# Fitting a helical minibinder to adenosylcobinamide kinase

This site on a Bacillaceae adenosylcobinamide kinase mixes positively charged side chains with aromatic rings and exposed loop backbone. A binder has to cover the greasy parts without stranding the charged and polar groups beside them, which give up water on contact.

Target sequence: MYFITGGSFNGKGKWVRKHFRLKRSDTEWVRLFTEGLEEVHPSKPVLVLEGLEYAVRFALQRGDGDIREEFFHRIEELKKWEEEHPERKVIWIGSEIGKGIVPVDRISREWRDVTGWVYQDLAERSHNVWLVWYGMATSIKG

Starting minibinder, 74 residues: NEEEEAEEIDEAIDEVEEKIGRLRALGISSKDMSILERRFEHLNYLAAKGQRASFKSFANARNIILKILKKIMQ

Predicted starting complex, target first:
């Protein structure tokens, strides 16, 4: 799996399309603004999951169980799916939270903390991790 | 067709993101940045709902963001 992170509005999606030379014929691009990870059912060999921080926010708003553990299990499921075929690729895109002007209420703090833990678990399970700043990418793992 | 609309949506999101990122790097007010973030979240929400149901709404939401960007740059 591949994990691309960095600041909001730093061109992560555009960089991913170019770096991986993505084709719409073999790529499913999922924006996690309206759908949780449980709604994701891979239909193409390349799967891009954009907005991981918002999937975490959505799960926290439901208030169900251990959100970090839920995301860890889903990450493991998609990793196994990727490993079943050599052409399969799972690409995660998530923005870093807490570097901008964000309200510091209890929900926003929990969102930042849980997202950070999900990103740590994802980075451990990914063989490549990229940091994107101002449209420039640096490999930080792999 | 659906493939062309999907390309337009992806390109529009990338364009809007890039323009907001340039303004952020130039140092805009926290109020203006919050407005742009909220509008950009809505734009992505419309893109995620599906092309047919939201394409016209997506185009309108994009145009609103572009108008806000122009006003900030004045």
């Amino acid at each position: 799996m591949y994990f691309i992170t960095g600041g909001s509005f730093n061109g992560k999606g555009k960089w991913v399309r170019k770096h991986f030379r993505l084709k719409r014929s073999d790529t499913e691009w999922v924006r996690l603004f309206t759908e949780g990870l449980e709604e994701v059912h891979p239909s193409k060999p390349v799967l891009v999951l954009e907005g991981l921080e918002y999937a975490v926010r959505f799960a926290l708003q439901r208030g169900d169980g251990d959100i970090r553990e839920e995301f860890f299990h889903r990450i493991e499921e998609l990793k196994k799916w990727e490993e079943e075929h050599p052409e399969r690729k799972v690409i995660w895109i998530g923005s870093e939270i807490g570097k901008g002007i964000v309200p510091v209420d209890r929900i926003s703090r929990e969102w930042r903390d849980v997202t950070g833990w999900v990103y740590q678990d994802l980075a451990e399970r990914s063989h490549n991790v990229w940091l994107v700043w101002y449209g420039m990418a640096t490999s930080i793992k792999g | 067709n659906e493939e062309e609309e999907a390309e337009e949506i992806d390109e529009a999101i990338d364009e809007v993101e890039e323009k907001i990122g340039r303004l952020r790097a130039l140092g805009i007010s926290s109020k203006d940045m919050s407005i742009l973030e909220r509008r950009f979240e809505h734009l992505n929400y419309l893109a995620a709902k599906g092309q047919r149901a939201s394409f016209k709404s997506f185009a309108n939401a994009r145009n609103i963001i572009l108008k806000i960007l122009k006003k900030i740059m004045q």

Nothing here was measured: all structures and outcomes are predictions.

The binder meets the target with helices 1 and 2. Each step changes the baseline, the best design so far, and is compared with it.

## 1. E7→I and I20→M

With E7→I and I20→M, both in helix 1, the design scores below the baseline. Before the changes, E7 only grazes the target's R24, and I20 rests against the target's F9. The variant has no reliable pose, so its contacts cannot be read and neither change can be singled out. Both are dropped.

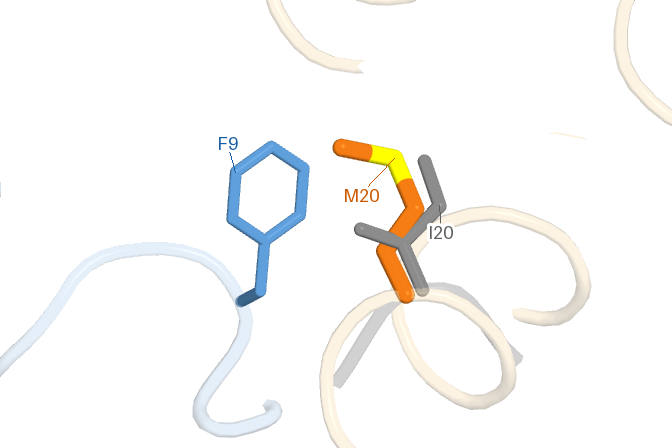
I20→M beside target F9, with the variant overlaid on the earlier design's pose; close-ups show old side chains in gray, new ones in orange and target residues in blue. The close-ups each come from a single predicted structure, whose polar contacts are dashed; the text counts only contacts that most of the models share.

## 2. E17→D

E17→D, in helix 1, improves predicted binding. Aspartate keeps glutamate's contact with the target's F9 and adds a hydrogen bond to the backbone of target G11. Being one carbon shorter, it probably holds its carboxylate at a better distance from that loop. D17 joins the baseline.

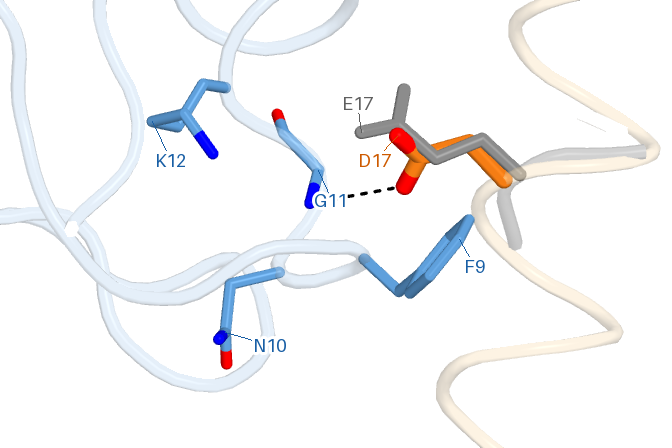
E17→D with target F9, N10, G11 and K12.

## 3. D17→K and A48→M

Combining D17→K in helix 1 with A48→M in helix 2 makes the modelled interaction much weaker. In the baseline, D17 bonds to the target's G11 backbone, while A48 sits against target R31 and T34. Lysine cannot accept a hydrogen bond as aspartate does, and methionine may crowd alanine's place. With no trustworthy pose for the variant, either could be responsible, and neither is kept.

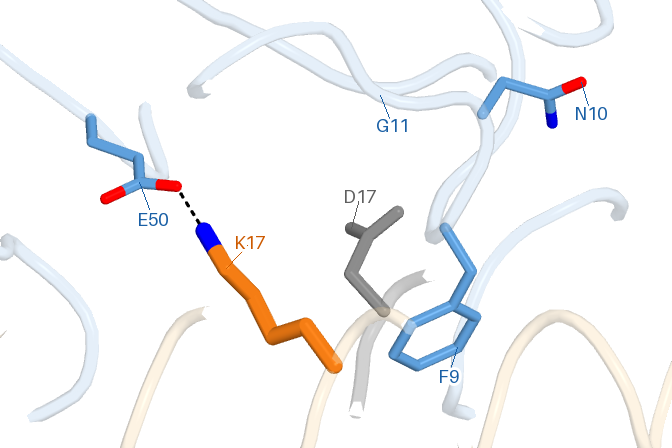
D17→K with target F9, N10, G11 and E50.

## 4. N44→M

The helix 2 change N44→M outperforms the baseline in silico. Asparagine lies against the target's F33, whereas methionine reaches both F33 and R31. A flexible, nonpolar chain plausibly suits an aromatic ring and the hydrocarbon stem of an arginine. M44 is carried forward, even though the salt bridge from binder E18 to target K14 disappears.

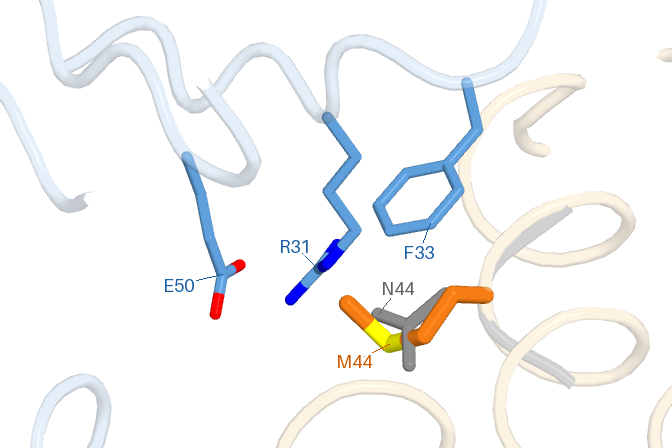
N44→M with target R31, F33 and E50.

## 5. A25→R and F40→Y

A25→R in helix 1 and F40→Y in helix 2 are together predicted to stabilize the complex. The partners stay the same: position 25 touches the target's Y134, and position 40 its F9. Arginine offers more surface to a ring than alanine, and tyrosine preserves the aromatic pairing, but the contacts do not reveal which change matters. Both enter the baseline.

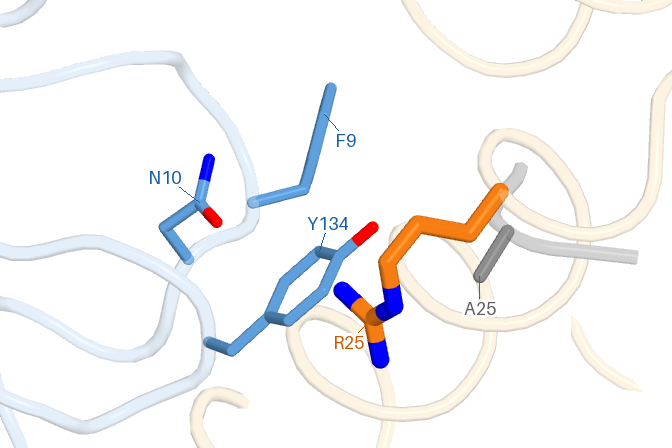
A25→R with target F9, N10 and Y134.

## 6. D17→N

After D17→N, predicted binding is essentially unchanged. Asparagine has nearly aspartate's shape, and it retains both the contact with target F9 and the hydrogen bond to the G11 backbone. This suggests that length and hydrogen bonding count for more here than negative charge. The baseline keeps D17.

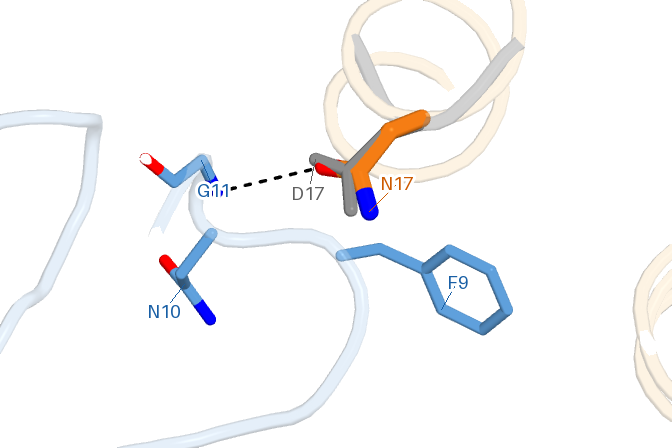
D17→N with target F9, N10 and G11.

## 7. D14→S

D14→S, in helix 1, weakens the modelled interaction. Aspartate leans on the target's K14 and forms a salt bridge with its R17. Short, neutral serine loses the bridge and hardly reaches K14, which likely explains the decline. D14 stays.

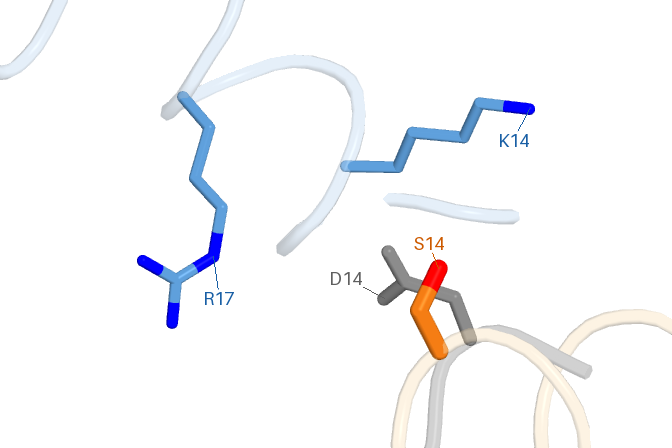
D14→S with target K14 and R17.

## 8. I13→M

With I13→M in helix 1, the design scores level with the baseline. Isoleucine packs against the target's R31, which methionine merely brushes. Elsewhere, binder E41 gains contact with target F33, and binder M44 with target E50 and Y54, perhaps offsetting the loss. I13 is retained.

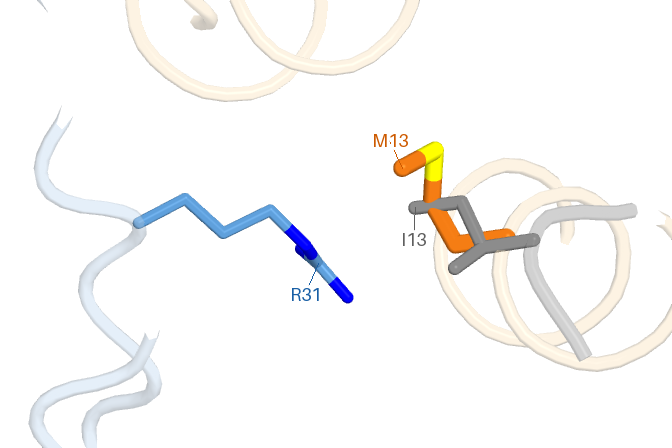
I13→M with target R31.

## 9. M44→N

M44→N, which restores the starting residue, underperforms in silico. Asparagine still touches the target's F33, and it replaces methionine's packing against R31 with a hydrogen bond. That bond seems a poor trade for nonpolar contact, perhaps because both partners could bond to water anyway. M44 remains.

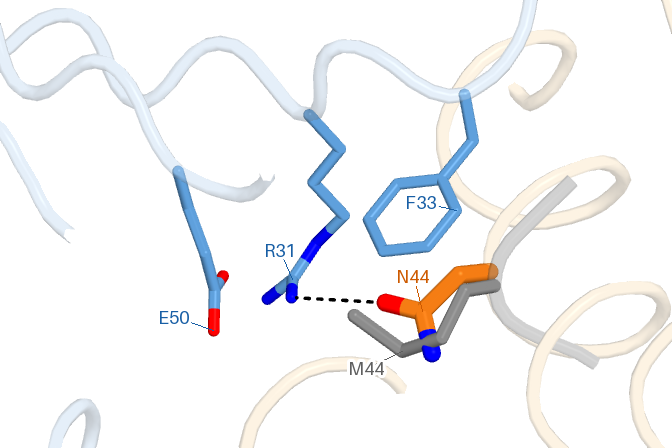
M44→N with target R31, F33 and E50.

## 10. D10→T

Predicted binding is reduced by D10→T in helix 1. Aspartate rests on the target's R17 and forms salt bridges with its R24 and R31. Threonine keeps only the R17 contact, so this arginine cluster appears to need a negative partner. The change is set aside.

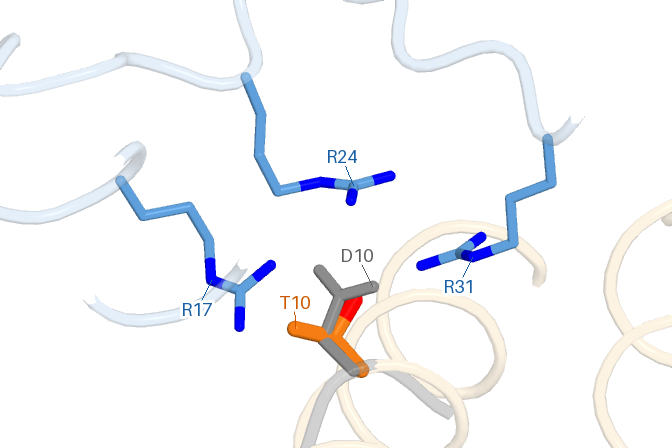
D10→T with target R17, R24 and R31.

## 11. M44→L

M44→L scores below the baseline. Leucine holds on to the target's F33 but exchanges R31 for Y54. New contacts elsewhere, from binder E7 to target R24 and from binder E41 and Y45 to target F33, do not make up the difference. Nonpolar character alone seems insufficient at position 44, and methionine stays.

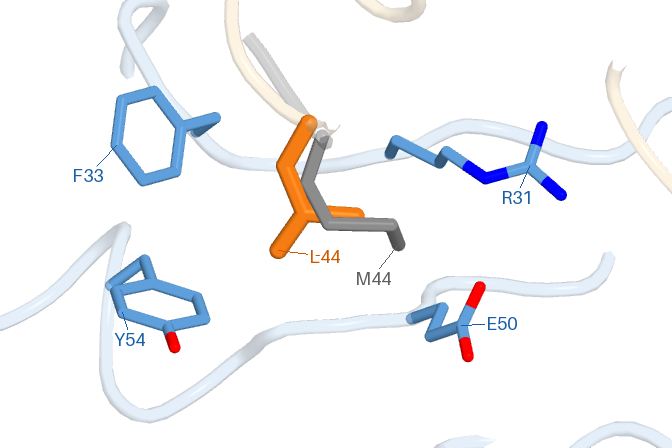
M44→L with target R31, F33, E50 and Y54.

## 12. Y45→L

The helix 2 change Y45→L is predicted to destabilize the complex. Tyrosine lies against the target's T34, while leucine touches F33 instead, and binder E7 gains contact with target R24. The broad ring may cover this loop better than a smaller aliphatic group can. Y45 is kept.

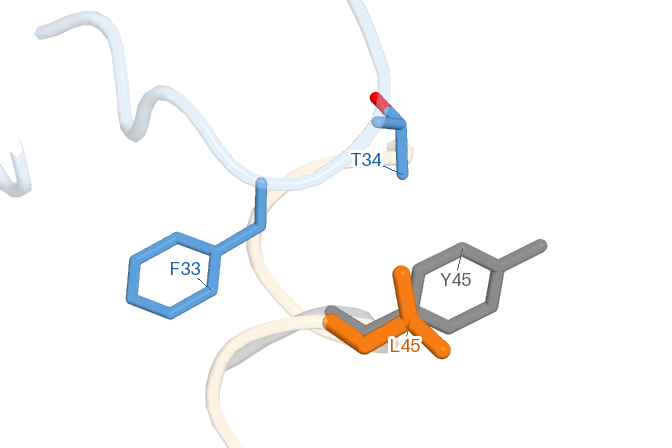
Y45→L with target F33 and T34.

## 13. E3→H

With E3→H, near the start of helix 1, the modelled interaction gets weaker. Glutamate only skims the target's R24, and histidine makes no lasting contact. So small a difference explains little, though attraction at a distance to the target's arginines may contribute. E3 stays.

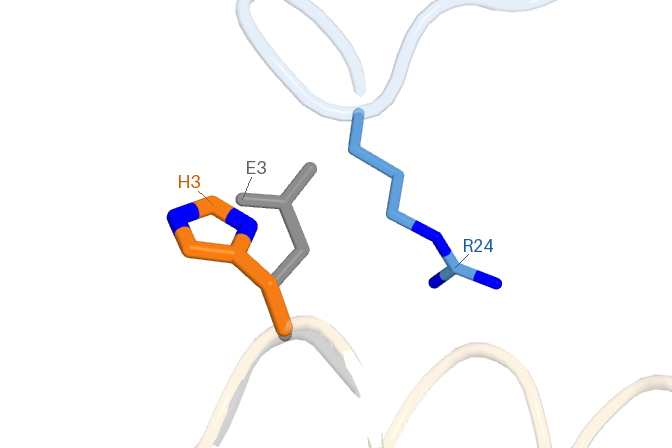
E3→H with target R24.

## 14. M44→V

M44→V underperforms the baseline in silico. Valine touches the same target residues as methionine, R31 and F33, so the partners do not explain the result. A short, branched side chain may fill the space less well, and valine is generally less comfortable in a helix. The baseline holds.

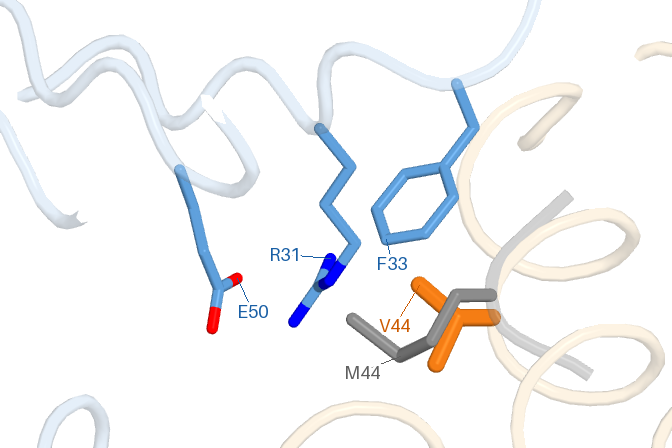
M44→V with target R31, F33 and E50.

## 15. E41→V

E41→V, in helix 2, sharply reduces predicted binding. Glutamate packs against the target's Y54, hydrogen bonds to it and forms a salt bridge with target R57. Valine keeps only the packing.

Other contacts shift too. Binder E37 moves from target F9 to I101, binder Y40 gains target F33, and binder I13 and A48 lose target R31 as binder A47 picks it up. The carboxylate may therefore help position the whole binder. E41 is retained.

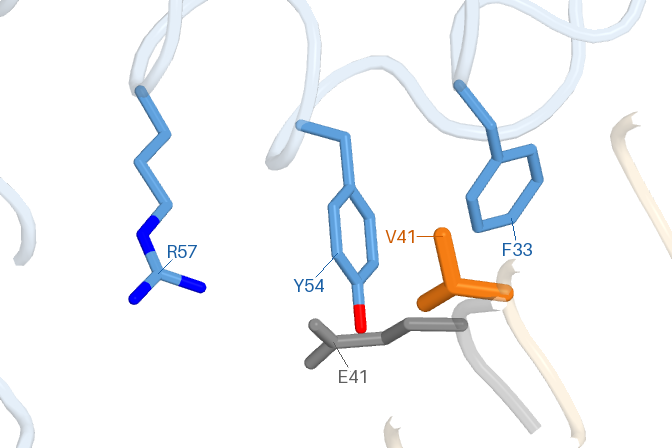
E41→V with target F33, Y54 and R57.

## 16. A6→F and M44→I

Pairing A6→F in helix 1 with M44→I scores far below the baseline. Phenylalanine settles against the target's R24, which alanine scarcely reaches, while isoleucine keeps target F33 but loses R31. A cost from isoleucine would fit the other branched residues at position 44, but neither change is tested alone. Both are discarded.

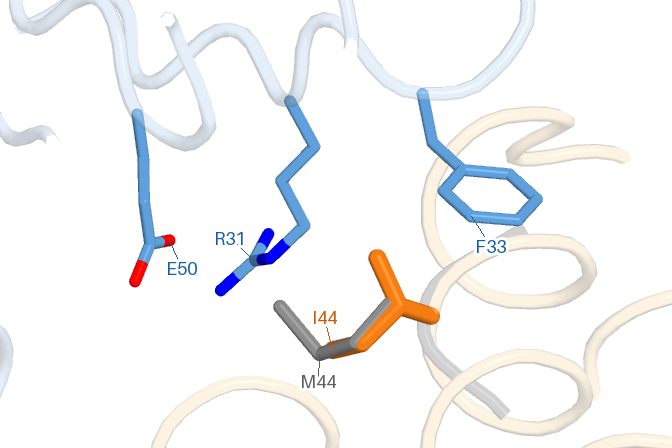
M44→I with target R31, F33 and E50.

## What the predictions favor

The best design is the baseline from step 5, carrying E17→D, A25→R, F40→Y and N44→M. It scores far above the starting design, and its interface is predicted with confidence.

Final sequence: NEEEEAEEIDEAIDEVDEKIGRLRRLGISSKDMSILERRYEHLMYLAAKGQRASFKSFANARNIILKILKKIMQ

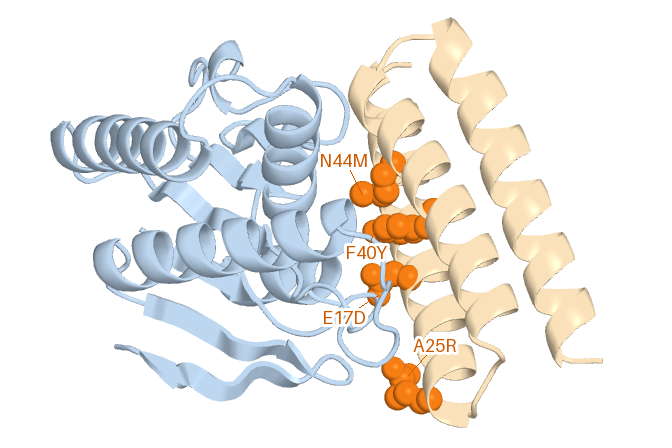
The final complex, with the target in pale blue, the binder in pale orange and side chains that differ from the start as orange spheres.

The predictions favor acidic residues facing the target's arginines: binder D10 toward R24 and R31, D14 toward R17, and E41 toward R57 and neighboring Y54. Position 17 does best with a short hydrogen-bonding side chain, aspartate or asparagine, beside the target's G11 backbone.

For packing, they favor long, unbranched methionine at position 44, across target R31 and F33, and tyrosine over leucine at 45, against target T34. Binder I20, M33, E37 and Y40 gather around target F9, and binder R25 meets target Y134, though their individual contributions are not isolated. R25 and Y40 are supported only as a pair.

The changes to avoid are those that remove the acids at positions 3, 10, 14 and especially 41, or put asparagine or a branched side chain at 44. Extra contacts elsewhere do not guarantee better predicted binding.